Designing a small binder for a DNA polymerase V subunit

The exposed edge of a β-sheet poses a mixed chemical problem. Its backbone offers hydrogen bonds, while the side chains around it range from oily to charged, and a partner must satisfy them in one orientation. Here that surface belonged to the autoproteolytic subunit of bacterial error-prone DNA polymerase V, and the partner was an 82-residue minibinder. All structures and effects on binding were computed, not measured.

Target sequence: MVVGVTVSRLLRIEPAVHPCVVAVAGARVSAGWPSPADDYLDGHIDLSEHLIPRPSSTFLIRVSGWSMRDAGIADGDELIVDRAIEARDGQIVVAVVDDEFVVKTLCLRPPPPRLVAAHPDFPDIALPGRDVQVWGTVTYVLHHAP

Starting binder: SLIMLSLMIKKYLKMFNSFKKNGEAKEVVKEFDKFMKKHGLTDESTEEEFEKLSDKEMKELQRIFIKGFKEYDKIEAKKKKQ

The binder began with a short strand lying along target residues Leu60 to Ser64, and its last helix against the target's Asp99, Glu100 and Phe101. Every replacement below was in the binder, and each mutant was built on and compared with the baseline, the best design up to that point.

1. K10M+Q62E left predicted affinity about the same, and neither replacement was kept. Binder position 10 made no steady contact either way. Glu62 still rested on the target's Phe101 but lost the hydrogen bond from Gln62 to that residue's backbone, at no evident net cost.

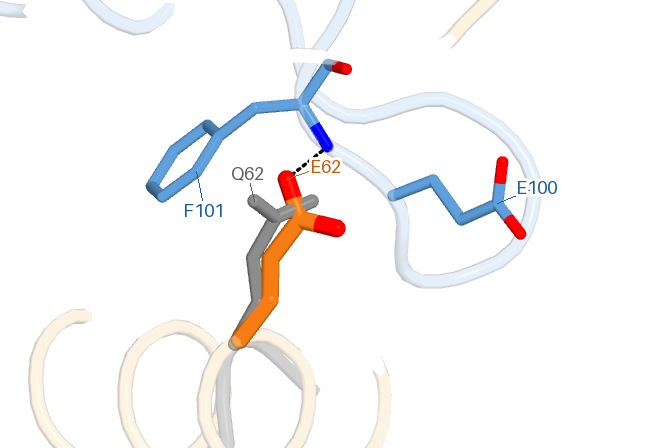
Q62E beside target Glu100 and Phe101, with the old side chain in gray, the new one in orange and target residues in blue. Only one of the repeated predictions is pictured each time, with dashes for its possible hydrogen bonds; a bond that most other predictions lack is treated as absent in the text.

2. I3D+M4I+S6H+Q62N ranked higher and became the baseline. The binder shifted, and Ile4 and His6 paired backbone to backbone with the target's Ser64 and Arg62. Ile3 had only leaned on Ser64, whereas Asp3 hydrogen-bonded to the target's Trp66 and Ser67; carboxylates suit loops with exposed backbone NH groups. Binder Asn62 stayed on Phe101 without a hydrogen bond. No single replacement could be credited.

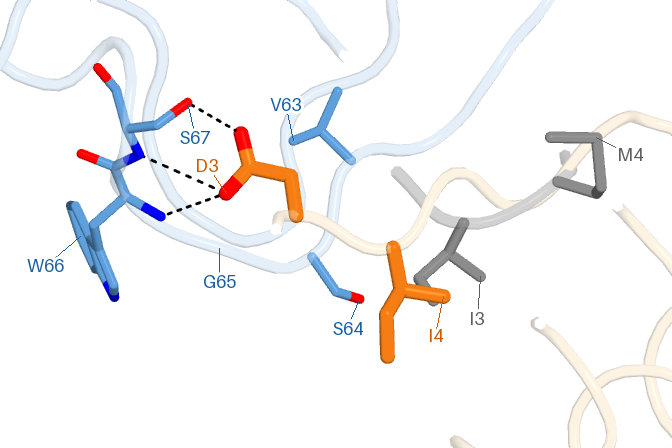
I3D and M4I near target Val63 to Ser67, with the two binders superposed.

3. L7F+K14E gave a predicted gain, and both were carried forward. Phe7 kept the leucine's contacts with target Ile61 and Phe101 and also reached Phe59 and Trp135. Binder position 14 had no steady contact, so the larger ring in an aromatic patch was the likelier cause.

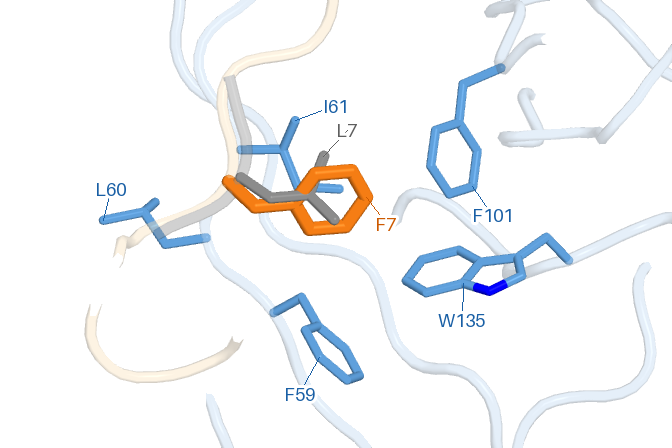
L7F among target Phe59, Ile61, Phe101 and Trp135.

4. With L5K+I66V, computed binding went down sharply. Leu5 had nestled among the target's Ile61, Val63, Val94, Phe101 and Val103. In the shifted pose, Lys5 lay near the like charge of target Arg62, and Asp3 lost its bonds to the loop backbone. Val66 kept the isoleucine's partners, pointing suspicion at the lysine.

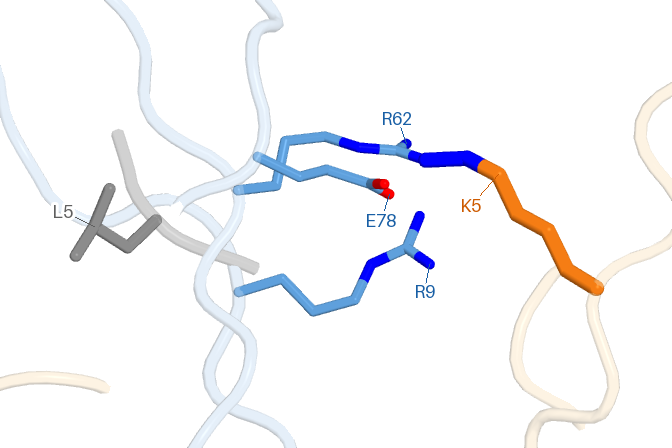
L5K with target Arg9, Arg62 and Glu78, with the two binders superposed.

5. R63I was expected to reduce affinity. Binder Arg63 had formed a salt bridge with target Glu100, while isoleucine merely grazed Asp99. His6 also lost a hydrogen bond to the target's Arg62. This acidic patch apparently preferred a long, positive partner.

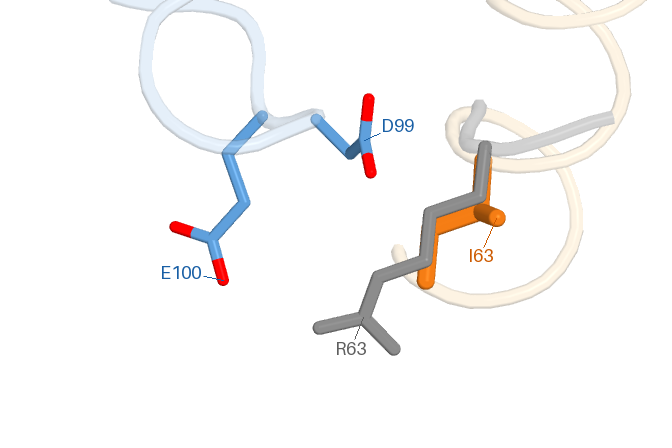
R63I beside target Asp99 and Glu100.

6. D3I+L5Y+F7N produced a large predicted loss. Ile3 and Asn7 made no steady contacts, and Tyr5 only brushed target Leu60. The binder moved and its strand pairing came apart, plausibly because the loop bonds and both hydrophobic anchors were altered together.

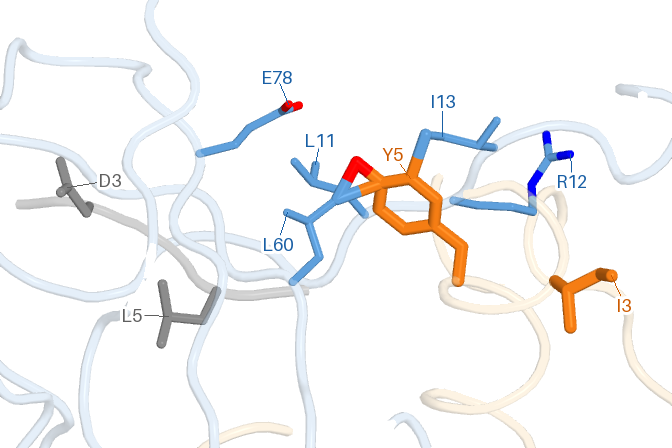
D3I and L5Y near target Arg12, Leu60 and Glu78, with the two binders superposed.

7. D3S+H6F+E51D ranked far lower. The binder adopted a different pose in which Ser3 and Phe6 had no steady partners, and Asp51 scarcely reached target Arg62, formerly salt-bridged to Glu51. Phenylalanine could not reproduce histidine's side-chain hydrogen bonds, though any of the replacements may have contributed.

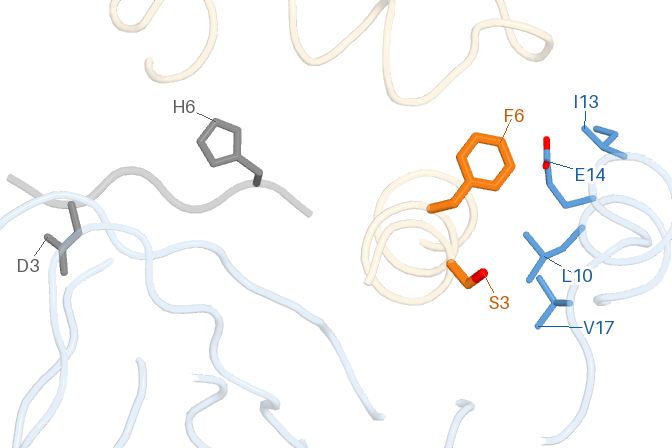
D3S and H6F with target Leu10, Ile13, Glu14 and Val17, with the two binders superposed.

8. Predicted affinity fell steeply with L5D alone, and the binder could not be placed reliably. Keeping the old arrangement would have buried a carboxylate among the target's oily side chains, a likely prohibitive cost.

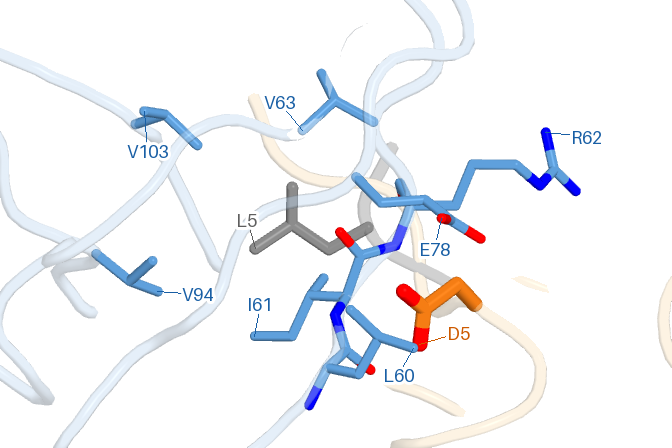
L5D superposed on the baseline complex, near target Ile61, Val63, Val94 and Val103.

9. F7M+E51Y lowered computed binding. Met7 retained target Ile61, Phe101 and Trp135 but missed Phe59. Tyr51 lay against target Arg62 without the salt bridge, and His6 lost a hydrogen bond to that arginine. Either replacement could have been responsible.

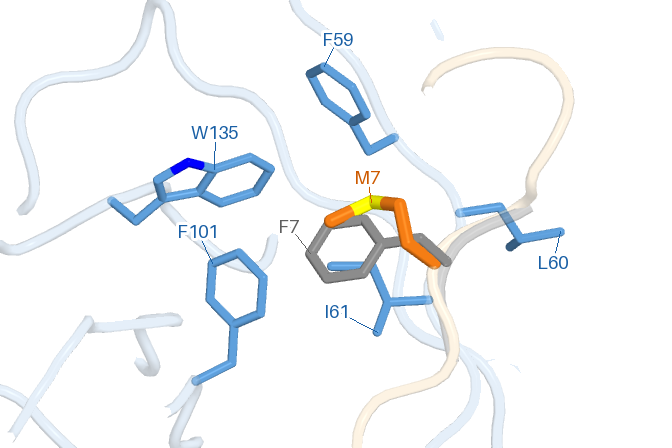
F7M among target Phe59, Ile61, Phe101 and Trp135.

10. F7L+E51Q was a predicted loss. Returning to leucine gave up target Phe59 and Trp135, while neutral Gln51 hardly touched Arg62. This fitted a preference for the ring, although the missing salt bridge clouded the comparison.

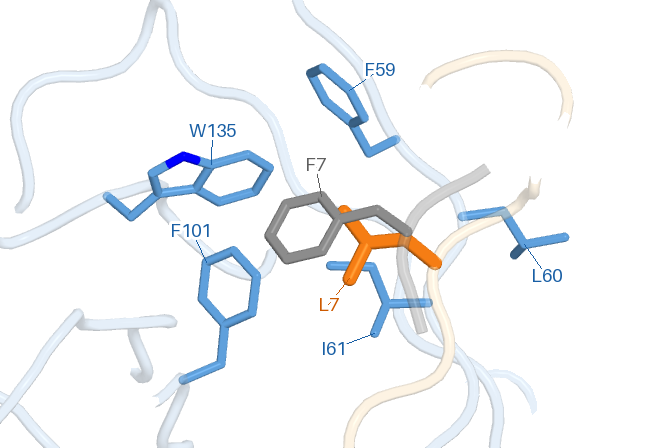
F7L beside target Phe59, Ile61, Phe101 and Trp135.

11. D3V+I4L+H6L+F7Q ranked much lower, with no dependable pose. The polar Asp3 and His6 had turned oily and the oily Phe7 polar, probably mismatching the strand with its target surface.

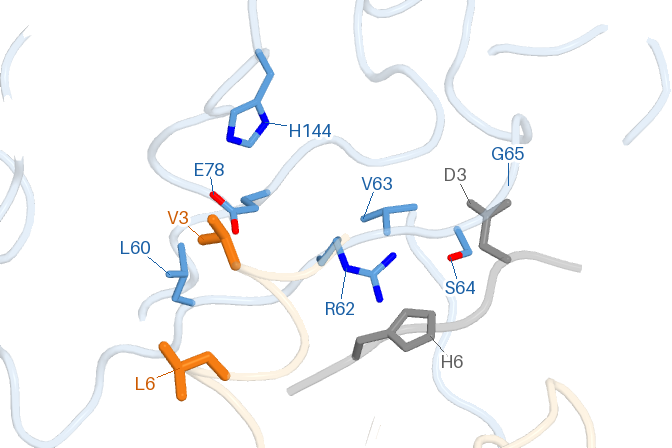
D3V and H6L superposed on the baseline complex, along target Arg62 to Gly65.

12. With L2D+M8D+K70R, predicted affinity rose sharply, making this the new baseline. Asp2 kept the leucine's contact with target Phe122 and added a salt bridge to Lys104. Arg70 bridged to both Asp99 and Asp131 of the target, where lysine had reached only Asp99. Asp8 loosened the methionine's contact with target Leu60. Better charge pairing was a plausible explanation, though no replacement was tested alone.

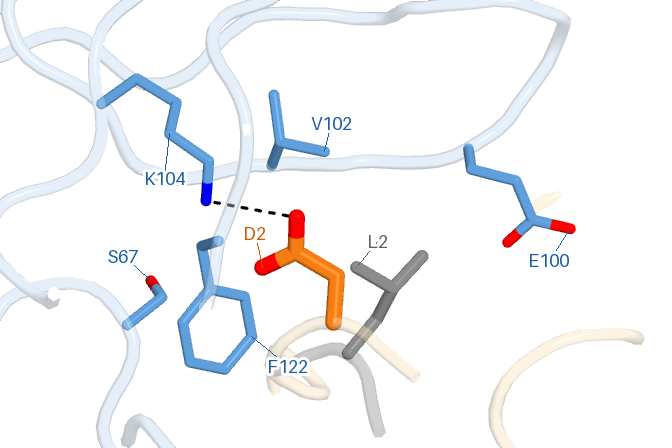
L2D near target Ser67, Lys104 and Phe122.

13. L5A+E51D+F69Q was expected to reduce affinity greatly. Of the leucine's partners, little Ala5 touched only target Phe101, and Gln69 lost the phenylalanine's contact with target Phe59. Asp51 preserved its salt bridge, so diminished hydrophobic packing seemed the likelier cause.

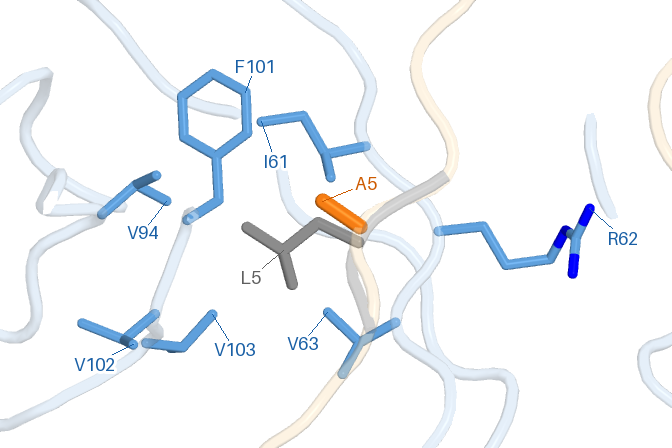
L5A facing target Ile61, Val63, Val94, Phe101 and Val103.

14. Computed binding dropped a long way with I4S+F7I+R63Y. Ser4 maintained the backbone bond to target Ser64, but Ile7 reached neither Phe59 nor Trp135. Tyr63 traded the salt bridge with target Glu100 for contact with Asp99. Both losses echoed earlier mutants.

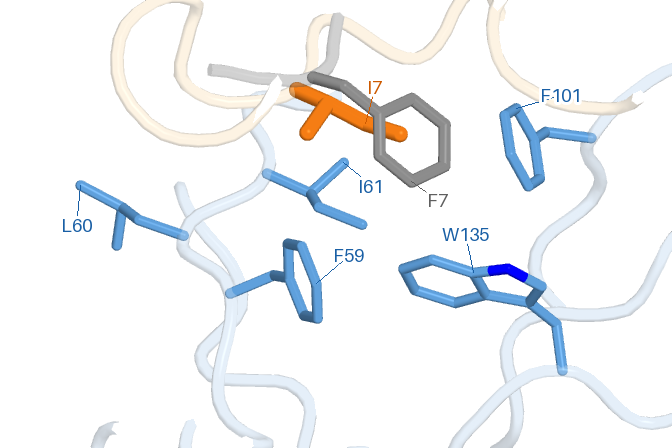
F7I beside target Phe59, Ile61, Phe101 and Trp135.

15. Y12V ranked higher and was adopted. Neither side chain made steady contact with the target, although binder Phe69 now touched target Phe101. The contacts offered no clear explanation, and the effect may have been indirect.

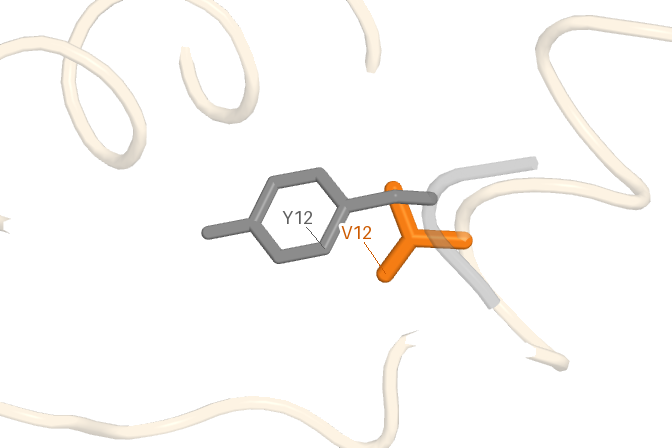
Y12V, with no target residue close enough to be drawn.

16. D3H brought a predicted loss. His3 still hydrogen-bonded to target Ser67 and gained contact with Val103, but lost the aspartate's bonds to the Trp66 and Ser67 backbone. Binder Leu5 also slipped off target Val94 and Val103. The compact carboxylate apparently fitted this loop better.

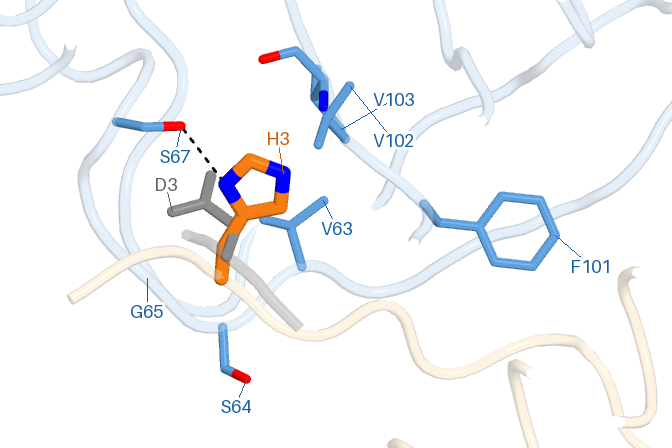
D3H near target Val63, Gly65, Ser67 and Val103.

17. Predicted affinity fell heavily with D3Y+K59Q+N62K+F69E, and no trustworthy pose emerged. The mutant removed Asp3 and put a charge where Phe69 had met the target's aromatic patch. Both were plausible causes, but neither could be separated from the other replacements.

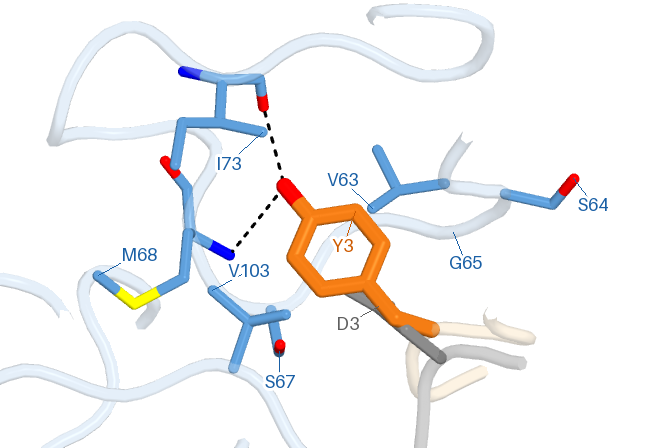
D3Y near target Val63, Gly65, Ser67 and Met68.

The best design was mutant 15, which also carried the replacements of mutants 2, 3 and 12. It ranked far higher than the starting binder, and its interface was predicted with confidence.

Final binder: SDDILHFDIKKVLEMFNSFKKNGEAKEVVKEFDKFMKKHGLTDESTEEEFEKLSDKEMKELNRIFIKGFREYDKIEAKKKKQ

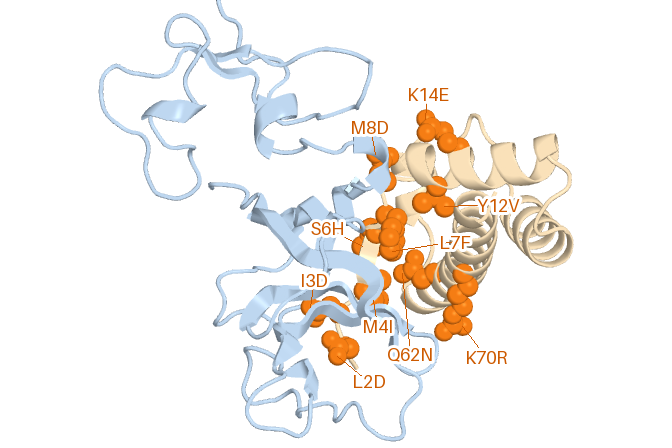
The final complex, with the target in pale blue, the binder in pale orange and side chains that differ from the start as orange spheres.

For this target, the predictions favored a binder strand paired with the sheet edge, using the backbone of positions 4, 6 and 8 against the target's Ser64, Arg62 and Leu60. Between those positions they favored hydrophobic anchors: Leu5 in the pocket lined by target Ile61, Val63, Val94, Phe101 and Val103, and Phe7 against Ile61, Phe101 and Trp135. The binder's Ile66 and Phe69 extended this oily contact from the helix.

Around that core, the predictions favored matched polar groups. Binder Asp3 bonded to the target's Trp66–Ser67 loop, Asp2 paired with Lys104, and His6 and Glu51 engaged Arg62. The binder's Arg63 and Arg70 met the acidic Glu100, Asp99 and Asp131. Single replacements supported Asp3, Leu5 and Arg63 directly, along with Val12 away from the interface, while the other preferences rested on combined changes or on contacts alone. The predictions argued against a charged or tiny side chain at position 5, a smaller or polar one at 7, a polar one at 69, and giving up Asp3 or the positive charge at 63.